# Side-chain replacements in a minibinder against a GatB/YqeY domain-containing protein

The target is a GatB/YqeY domain-containing protein.

Target sequence: MTTLKEQLRTDLTAAMKSRDELVKATLRLTLTAIGNAEVSGTSARELSDDEVLTVITKESKKRAESAEAFAAAGRDEQAAQERAEAEVLARYLPTQLSDDEVDALARQAVADVTAETGEQPGPRQMGQVMKKANAAAEGRAEGGRIAAAVKKQLVG

Starting binder sequence: GLSPGDRAVEKALRRQRKDLENAAEYLARLLKKKFAGDQGVVRRVSRIEAEIKELVRQDDPRAEPLFDFFFSLL

This is the structural model for those sequences.
């Protein structure tokens, strides 16, 4: 079975042969970030597939944030480039939960805490609810999305 | 810049340049390791790394074929 890092390398090689400049630029930087993470600790090591997914998620998020900054400043070509790179990376991530699915997880997490404590949680129980919601999401939603949905449930 | 929007754009540009500089350093390190027995190659890799970094600081697209060259040697 091919590791995620090996898949990224194979796709970079294919992009170089096909002259896919978008994929080339994106995967070069992603493999660099993985390589730097592998040598940044007390000893060199290979990242697991889960750790590689964490790097890809961070790289995708950075590009989405940059795209919003460029778009807000009227730098549409640079915003489009950043968004396209984030989309390349999204292909390697597990299918993300929809907004409706995140809202459903937040509602279920509130219900679970209510069942355990006998009372509907308030904002001071945010941590308890977040623990259940994050576990249920299984990495398929960014933590900020989950937090926003949980916050809505606790104050709304 | 002075506005929050201008600061966000400048942060994004600095991030892009830093990512490219880090990539040049990392690839050069791999190539110097791969070709450690050939000091002529090692010296050339160091010169190309410096050129990539200068072009990146200038937002000069001529850095791209030099990155392609580094990857072709891996």
């Amino acid at each position: 079975m091919t590791t995620l890092k090996e898949q990224l390398r194979t796709d970079l090689t294919a992009a170089m042969k096909s002259r896919d400049e978008l994929v080339k630029a994106t995967l070069r930087l992603t493999l660099t970030a993985i390589g730097n993470a592998e040598v940044s600790g007390t000893s060199a090591r290979e990242l697991s597939d889960d750790e590689v997914l964490t790097v890809i998620t961070k790289e995708s998020k950075k590009r989405a944030e940059s795209a919003e900054a460029f778009a807000a400043a009227g730098r549409d070509e640079q915003a489009a480039q950043e968004r396209a790179e984030a989309e390349v990376l999204a292909r390697y991530l597990p299918t993300q939960l929809s907004d409706d699915e995140v809202d459903a997880l937040a509602r279920q997490a509130v219900a679970d805490v209510t069942a355990e404590t006998g009372e509907q949680p308030g904002p001071r129980q945010m941590g308890q609810v977040m623990k259940k919601a994050n576990a249920a999401a299984e990495g398929r939603a960014e933590g900020g999305r989950i937090a926003a949905a949980v916050k809505k449930q606790l104050v709304g | 810049g002075l506005s929050p929007g201008d600061r966000a754009v400048e942060k994004a540009l600095r991030r892009q340049r830093k990512d490219l500089e880090n990539a040049a350093e990392y690839l050069a390190r791999l190539l110097k390791k791969k070709f450690a027995g050939d000091q002529g190659v090692v010296r050339r890799v160091s010169r190309i790394e410096a050129e990539i970094k200068e072009l990146v600081r200038q937002d000069d697209p001529r850095a791209e074929p030099l990155f392609d060259f580094f990857f072709s040697l891996l």

All structures and binding effects described here are computed predictions, not experimental measurements.

## Variant 1

Val9Asn, Leu20Ser, Tyr26Val and Arg29Met alter helix 1 of the starting binder, the initial reference. Val9 rests on target Phe70, Leu20 on target Leu29, and Tyr26 on target Thr32 and Gly35, while Arg29 grazes target Asn36 and Val39.

The variant ranks far lower and is discarded. It has no reliable bound arrangement, perhaps because three packing side chains become smaller or more polar at once.

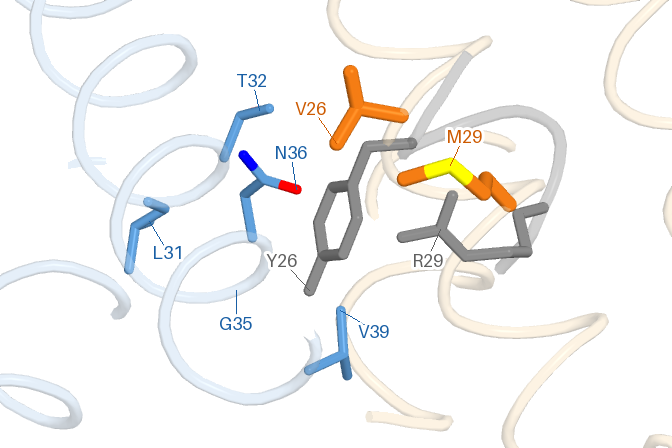
Tyr26Val and Arg29Met near target Thr32, Gly35, Asn36 and Val39, with old side chains gray, new ones orange and target residues blue. The close-ups each come from a single predicted structure, whose polar contacts are dashed; a bond that most other predictions lack is treated as absent in the text.

## Variant 2

The binder receives Arg15His in helix 1 and Phe71Arg in helix 3. Arg15 lies against target Lys62, hydrogen-bonds to target Ser66 and forms a salt bridge with target Glu82. Phe71 contacts target Leu12, Met16 and Arg28.

Computed binding goes down sharply, and the reference stands. The binder's placement is uncertain, but histidine lacks arginine's reach and dependable charge, and Arg71 may repel target Arg28.

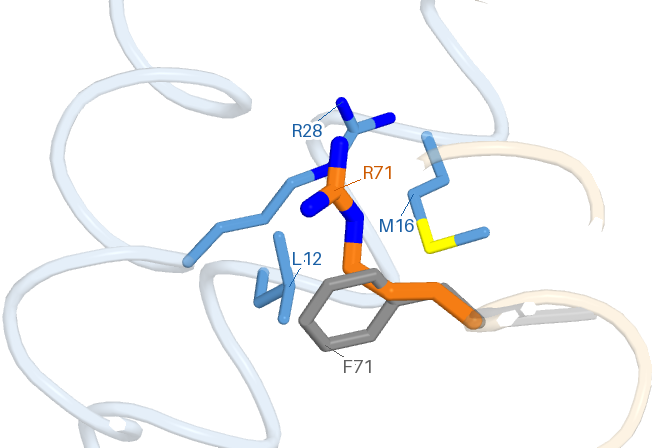
Phe71Arg, overlaid on the reference pose, beside target Leu12, Met16 and Arg28.

## Variant 3

This variant combines Gln16Met, Ala23Leu, Tyr26Leu and Asp68Tyr. Binder Gln16 touches target Phe70 and hydrogen-bonds to target Glu82, and binder Ala23 and Tyr26 meet target Thr32. Asp68, in binder helix 3, forms salt bridges with target Lys24 and Arg28.

It is predicted to bind far worse and is dropped. No dependable complex emerges. Exchanging well-paired polar groups for uncharged, largely hydrophobic ones is a plausible cause.

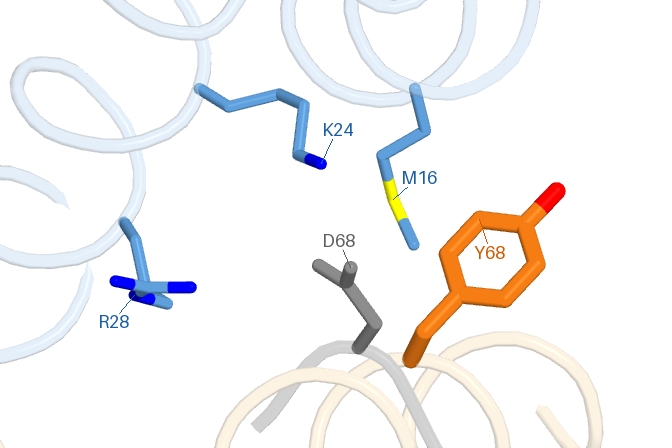
Asp68Tyr with target Met16, Lys24 and Arg28.

## Variant 4

The replacements are Gln16Asp, Ala23Leu, Arg29His and Phe71Glu. In the reference, Gln16 contacts target Phe70 and Glu82, Ala23 meets target Thr32, Arg29 skims target Asn36 and Val39, and Phe71 rests on target Leu12, Met16 and Arg28.

The combination comes out far behind in the prediction and is set aside. Without a trustworthy pose, the cause stays open: Asp16 may repel target Glu82, or Leu23 may crowd target Thr32.

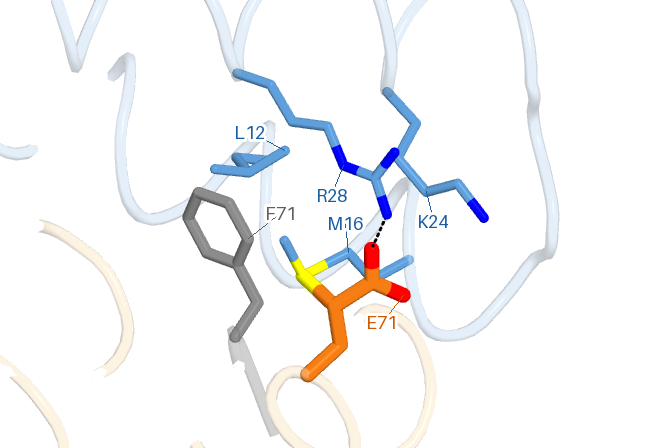
Phe71Glu among target Leu12, Met16, Lys24 and Arg28.

## Variant 5

Asn22Asp in binder helix 1 accompanies Phe67Leu in helix 3. Both old residues make only glancing contact, Asn22 with target Thr32 and Asn36, and Phe67 with target Arg28.

The variant ranks higher and becomes the reference, so both replacements carry forward. Asp22 remains peripheral, but Leu67 now packs against target Arg28. Binder Asp19 gains a salt bridge to target Arg63, and binder Glu64 is no longer near the like charge of target Glu21. Leucine may fit the arginine's hydrocarbon stem better, though neither replacement is tested alone.

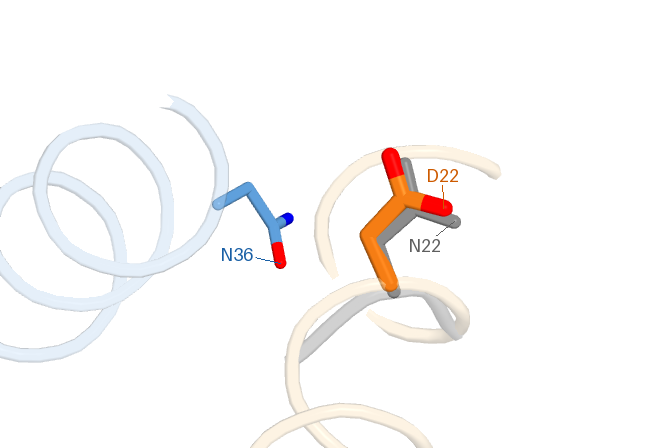
Asn22Asp beside target Asn36.

## Variant 6

Val9Leu and Ala12Lys enlarge two residues early in binder helix 1. Both originals sit on target Phe70, and Ala12 also meets target Ser66.

The pair is expected to hurt greatly and is not kept. Lys12 forms a salt bridge with target Glu82, yet Leu9 only brushes target Phe70 and binder Leu13 leaves that ring. Binder Arg15 and Gln16 lose their hydrogen bonds. The added bulk probably shifts a closely fitted helix.

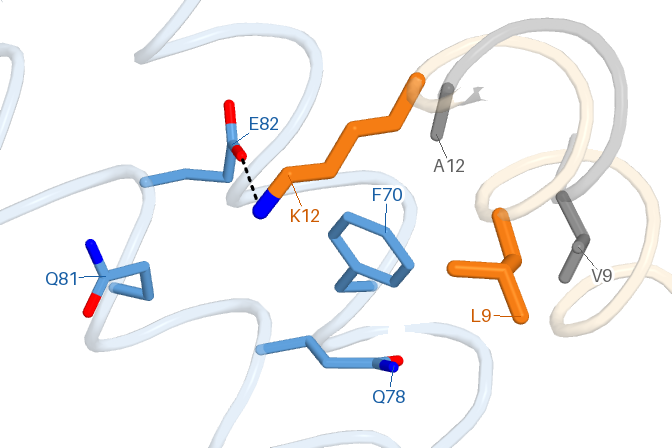
Ala12Lys and Val9Leu near target Phe70, Gln78 and Glu82, with the old binder overlaid on the new pose.

## Variant 7

Leu13Glu changes a binder residue that leans on target Phe70, and Ala36Ser changes a loop residue with no lasting target contact.

Computed binding is about unchanged, and the reference stays. Glu13 retains the ring contact and adds a salt bridge to target Arg75, while binder Leu67 loses its packing against target Arg28. The gain and loss may offset each other.

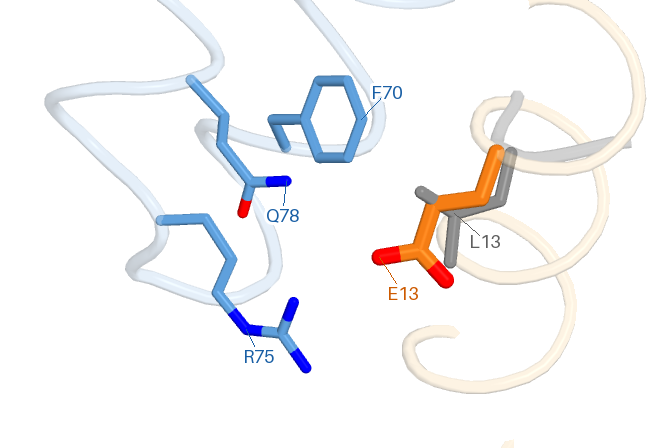
Leu13Glu with target Phe70, Arg75 and Gln78.

## Variant 8

Here the binder takes Asp19Tyr, Leu20Phe, Tyr26Leu and Glu64Asp. Asp19 rests on target Leu29 and pairs with target Lys62 and Arg63. Leu20 grazes target Leu29, Tyr26 covers target Thr32 and Gly35, and Glu64 pairs with target Arg28.

This variant ranks far lower and is discarded. Tyr19 hydrogen-bonds to target Glu59 and Lys62 but forms no salt bridges, and binder Arg15 and Gln16 lose their bonds to target Glu82. Leu26 and Asp64 preserve their predecessors' contacts and Phe20 stays marginal, so suspicion falls mainly on position 19.

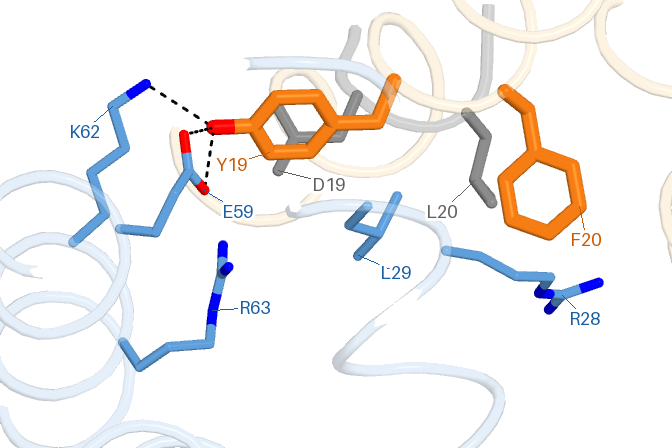
Asp19Tyr and Leu20Phe near target Arg28, Leu29, Glu59, Lys62 and Arg63.

## Variant 9

Ala12Glu, Leu13Val and Gln16Ser replace three binder residues around target Phe70, while Glu64Lys replaces a salt-bridge partner of target Arg28.

Computed binding drops steeply, leaving the reference in place. The model finds no convincing arrangement. Lys64 could repel target Arg28, and Glu12 could both crowd target Phe70 and repel target Glu82.

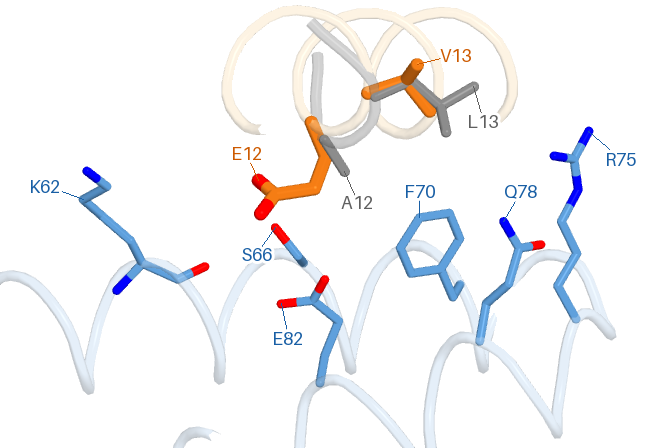
Ala12Glu and Leu13Val, overlaid on the reference pose, near target Ser66, Phe70, Arg75 and Glu82.

## Variant 10

Ala12Leu is paired with Asp68Glu. Binder Ala12 sits against target Ser66 and Phe70, and binder Asp68 bridges target Lys24 and Arg28.

The variant is predicted to bind much worse and is dropped. Leu12 keeps the same neighbors, but binder Arg15 loses its salt bridge to target Glu82. Glu68 pairs only with target Lys24. Size may matter at both sites, since preserving hydrophobicity or charge does not preserve geometry.

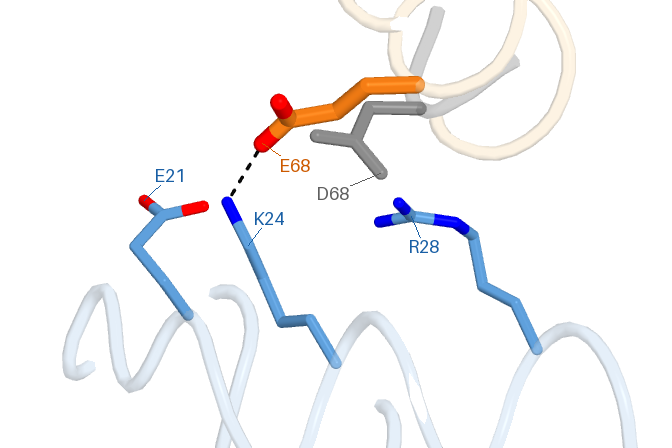
Asp68Glu with target Glu21, Lys24 and Arg28.

## Variant 11

Tyr26Asn and Phe71Met remove two aromatic rings from the binder. In the reference, Tyr26 covers target Thr32 and Gly35, and Phe71 contacts target Leu12 and Arg28.

The prediction is roughly level, and neither replacement is adopted. Asn26 still touches target Thr32, while Met71 lies against target Met16, Lys24 and Arg28. Neither site appears to require a ring.

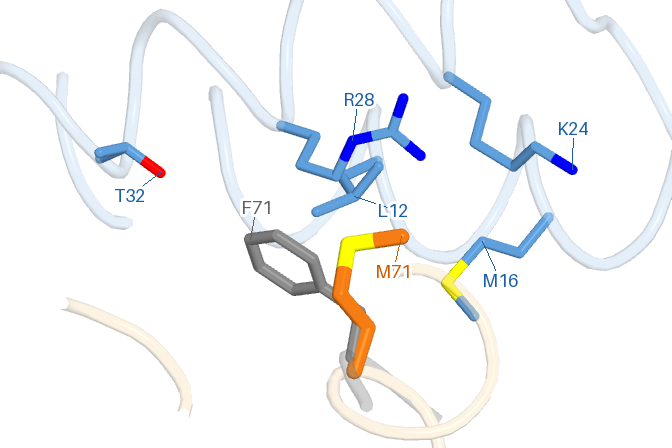
Phe71Met among target Leu12, Met16, Lys24 and Arg28.

## Variant 12

The replacements are Ala8Met, Leu13Tyr, Gln16Asn and Leu67Asp. Binder Ala8 skims target Ala69, binder Leu13 and Gln16 flank target Phe70, and binder Leu67 rests on target Arg28.

The variant comes out behind in the prediction and is not kept. Tyr13 adds hydrogen bonds to target Arg75 and Gln78, and Asp67 pairs with target Arg28. However, the shorter Asn16 keeps its bond to target Glu82 without reaching target Phe70, and binder Asp19 loses its bridge to target Arg63. These losses may outweigh the new polar contacts.

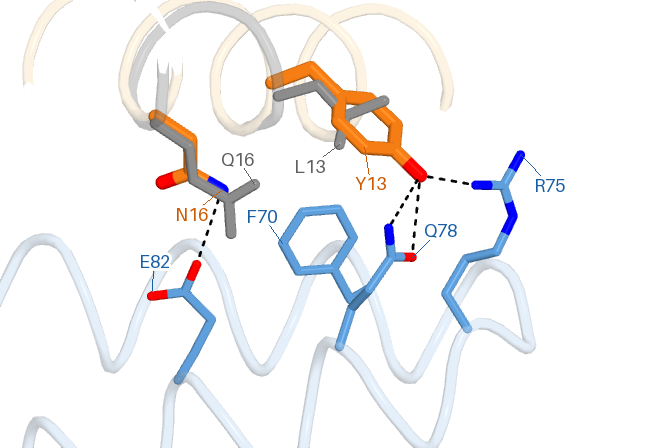
Leu13Tyr and Gln16Asn beside target Phe70, Arg75, Gln78 and Glu82.

## Variant 13

Arg15Tyr, Tyr26Phe, Leu67Met and Ser72Val are made together. In the binder, Arg15 engages target Lys62, Ser66 and Glu82, Tyr26 covers target Thr32 and Gly35, Leu67 meets target Arg28, and Ser72 brushes target Met16.

The design ranks far below the reference, which is retained. Tyr15 still lies against target Lys62 but lacks arginine's hydrogen bond and salt bridge. The other replacements preserve their contacts, making the loss of Arg15 the likeliest cause.

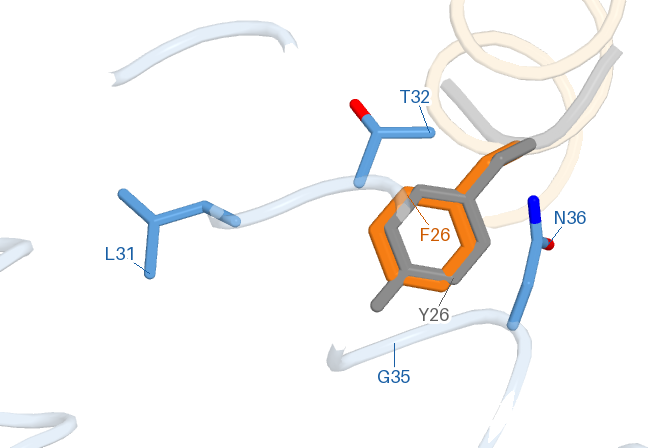
Tyr26Phe with target Leu31, Thr32, Gly35 and Asn36.

## Variant 14

This variant carries Ala8Lys, Asp19Leu, Tyr26Leu and Asp68Asn. Binder Ala8 grazes target Ala69, and binder Tyr26 covers target Thr32 and Gly35. The binder's Asp19 pairs with target Lys62 and Arg63, and its Asp68 with target Lys24 and Arg28.

The set is expected to hurt severely and is discarded. No pose is well defined, plausibly because neutralizing both aspartates weakens the attraction to two positive patches.

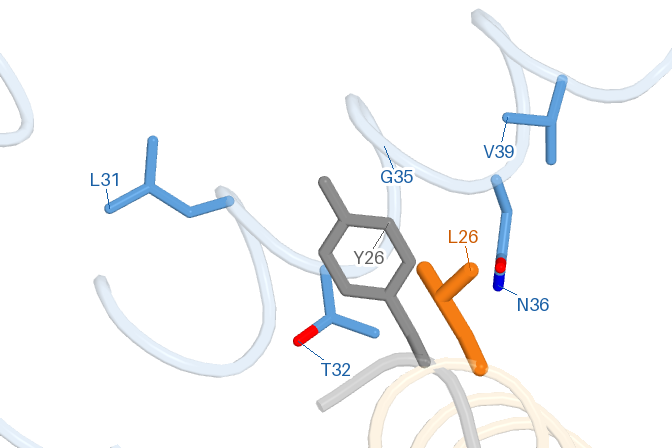
Tyr26Leu near target Leu31, Thr32, Gly35 and Asn36.

## Variant 15

Asp6Glu and Leu13Glu both lie in binder helix 1. Asp6 has no persistent target contact, whereas Leu13 touches target Phe70.

The variant ranks about the same, so the reference holds. Glu6 remains unengaged, and Glu13 again combines the ring contact with a salt bridge to target Arg75. That bridge seems to add little here, perhaps because pairing charges costs them some hydration.

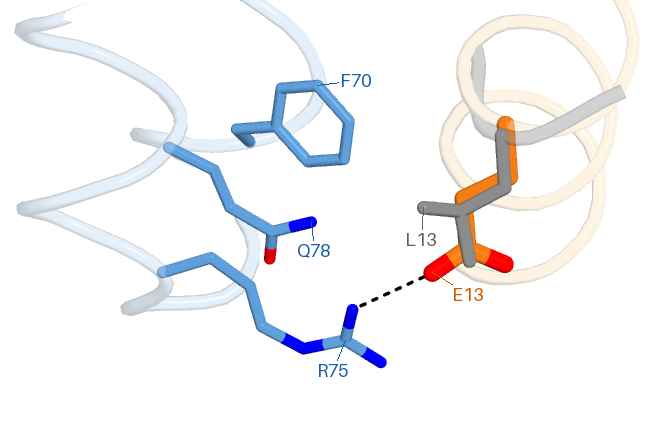
Leu13Glu beside target Phe70, Arg75 and Gln78.

## Variant 16

Leu13Glu is combined with Asp38Asn, Arg47Glu and Phe71Glu. Binder Leu13 touches target Phe70, and binder Phe71 touches target Leu12 and Arg28. The binder's Asp38, in a loop, and Arg47, in helix 2, make no consistent target contact.

Computed binding goes up greatly, and all four replacements enter the new reference. Glu13 pairs with target Arg75. Glu71 lies against target Leu12 and Met16 and forms a salt bridge with target Arg28, while Asn38 and Glu47 stay unengaged.

Since Glu13 makes little difference in variants 7 and 15, Glu71 is a likely contributor, although it is not isolated and the more negative overall charge may help. Its presence in variant 4 suggests that any benefit depends on the accompanying residues.

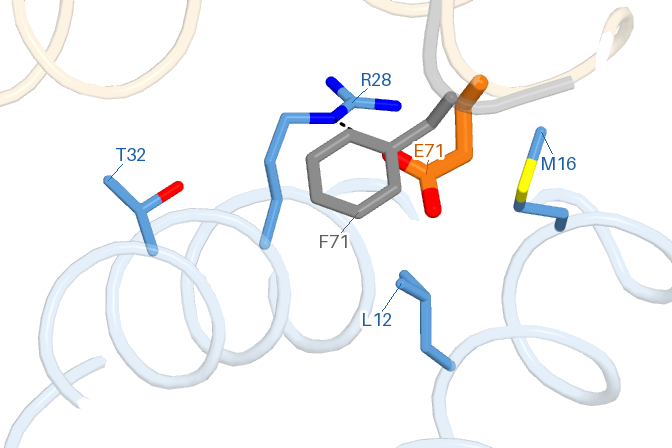
Phe71Glu with target Leu12, Met16, Arg28 and Thr32.

## Variant 17

Arg7Ala and Glu47Ala remove charges from binder helices 1 and 2, at sites without regular target contact.

Predicted binding is essentially unchanged, and the reference is kept. Neither alanine engages the target, though binder Ala23 and Tyr26 gain contacts with target Arg28 and Leu31, respectively. Glutamate at position 47 therefore seems dispensable, at least when net charge is preserved.

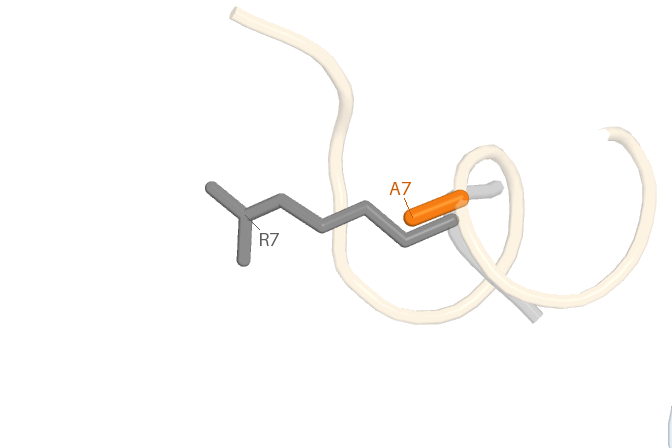
Arg7Ala, with no target residue near enough to be drawn.

## Variant 18

The binder receives Gln16Phe, Ala23Gly, Tyr26Phe and Glu71Arg. Gln16 contacts target Phe70 and Glu82, Ala23 and Tyr26 rest on target Thr32, and Glu71 pairs with target Arg28.

The variant falls far behind in the prediction and is dropped. As in variant 2, which also contains Arg71, no reliable complex appears. Repulsion from target Arg28 is plausible, but Phe16 also cannot reproduce glutamine's hydrogen bond, and glycine may loosen the helix.

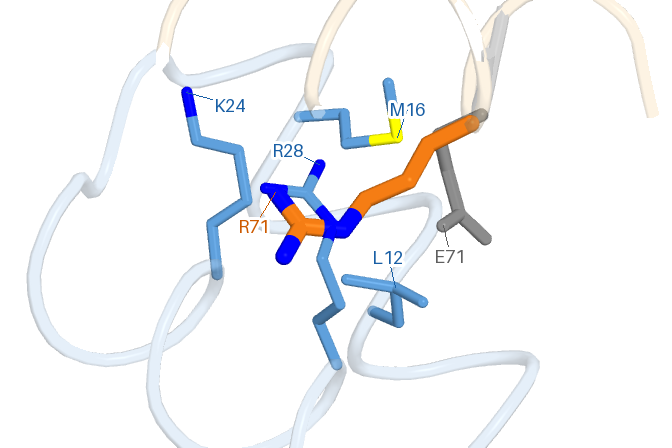
Glu71Arg, overlaid on the reference pose, near target Leu12, Met16, Lys24 and Arg28.

## What the target wants from a binder

The best design is variant 16, which ranks far higher than the start and has a confidently predicted interface. It carries Leu13Glu, Asn22Asp, Asp38Asn, Arg47Glu, Phe67Leu and Phe71Glu.

Final binder sequence: GLSPGDRAVEKAERRQRKDLEDAAEYLARLLKKKFAGNQGVVRRVSEIEAEIKELVRQDDPRAEPLLDFFESLL

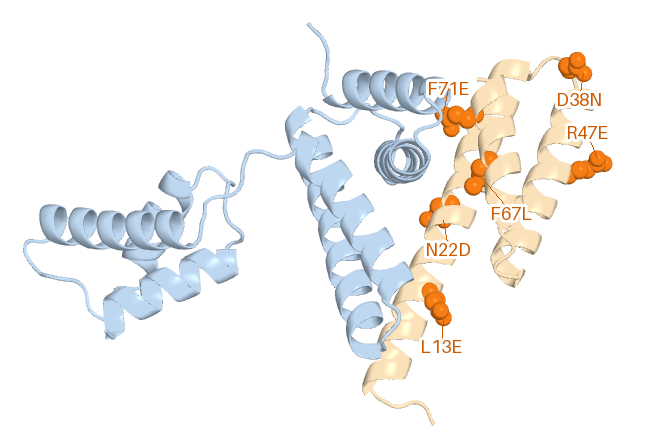
The final complex, with the target pale blue, the binder pale orange and side chains that differ from the start shown as orange spheres.

The predictions favor acidic side chains facing the target's positive patches. In binder helix 3, Glu64, Asp68 and Glu71 surround target Arg28, with Asp68 also reaching target Lys24 and Leu67 supplying nonpolar packing. In binder helix 1, Asp19 pairs with target Lys62 and Arg63.

Around target Phe70, the favored binder residues are compact Val9 and Ala12, with either leucine or glutamate at position 13. Binder Arg15 supplies a long, positive partner for target Ser66 and Glu82, and binder Gln16 spans target Phe70 and Glu82. Binder Ala23 and Tyr26 cover target Thr32, although the ring appears optional.

The predictions argue against bulk at binder position 12, loss of Arg15 or Gln16, removal of the charge at 19 or 68, a longer acid at 68, and positive residues at 64 or 71. Each of these cautions is inferred from replacements made in combination.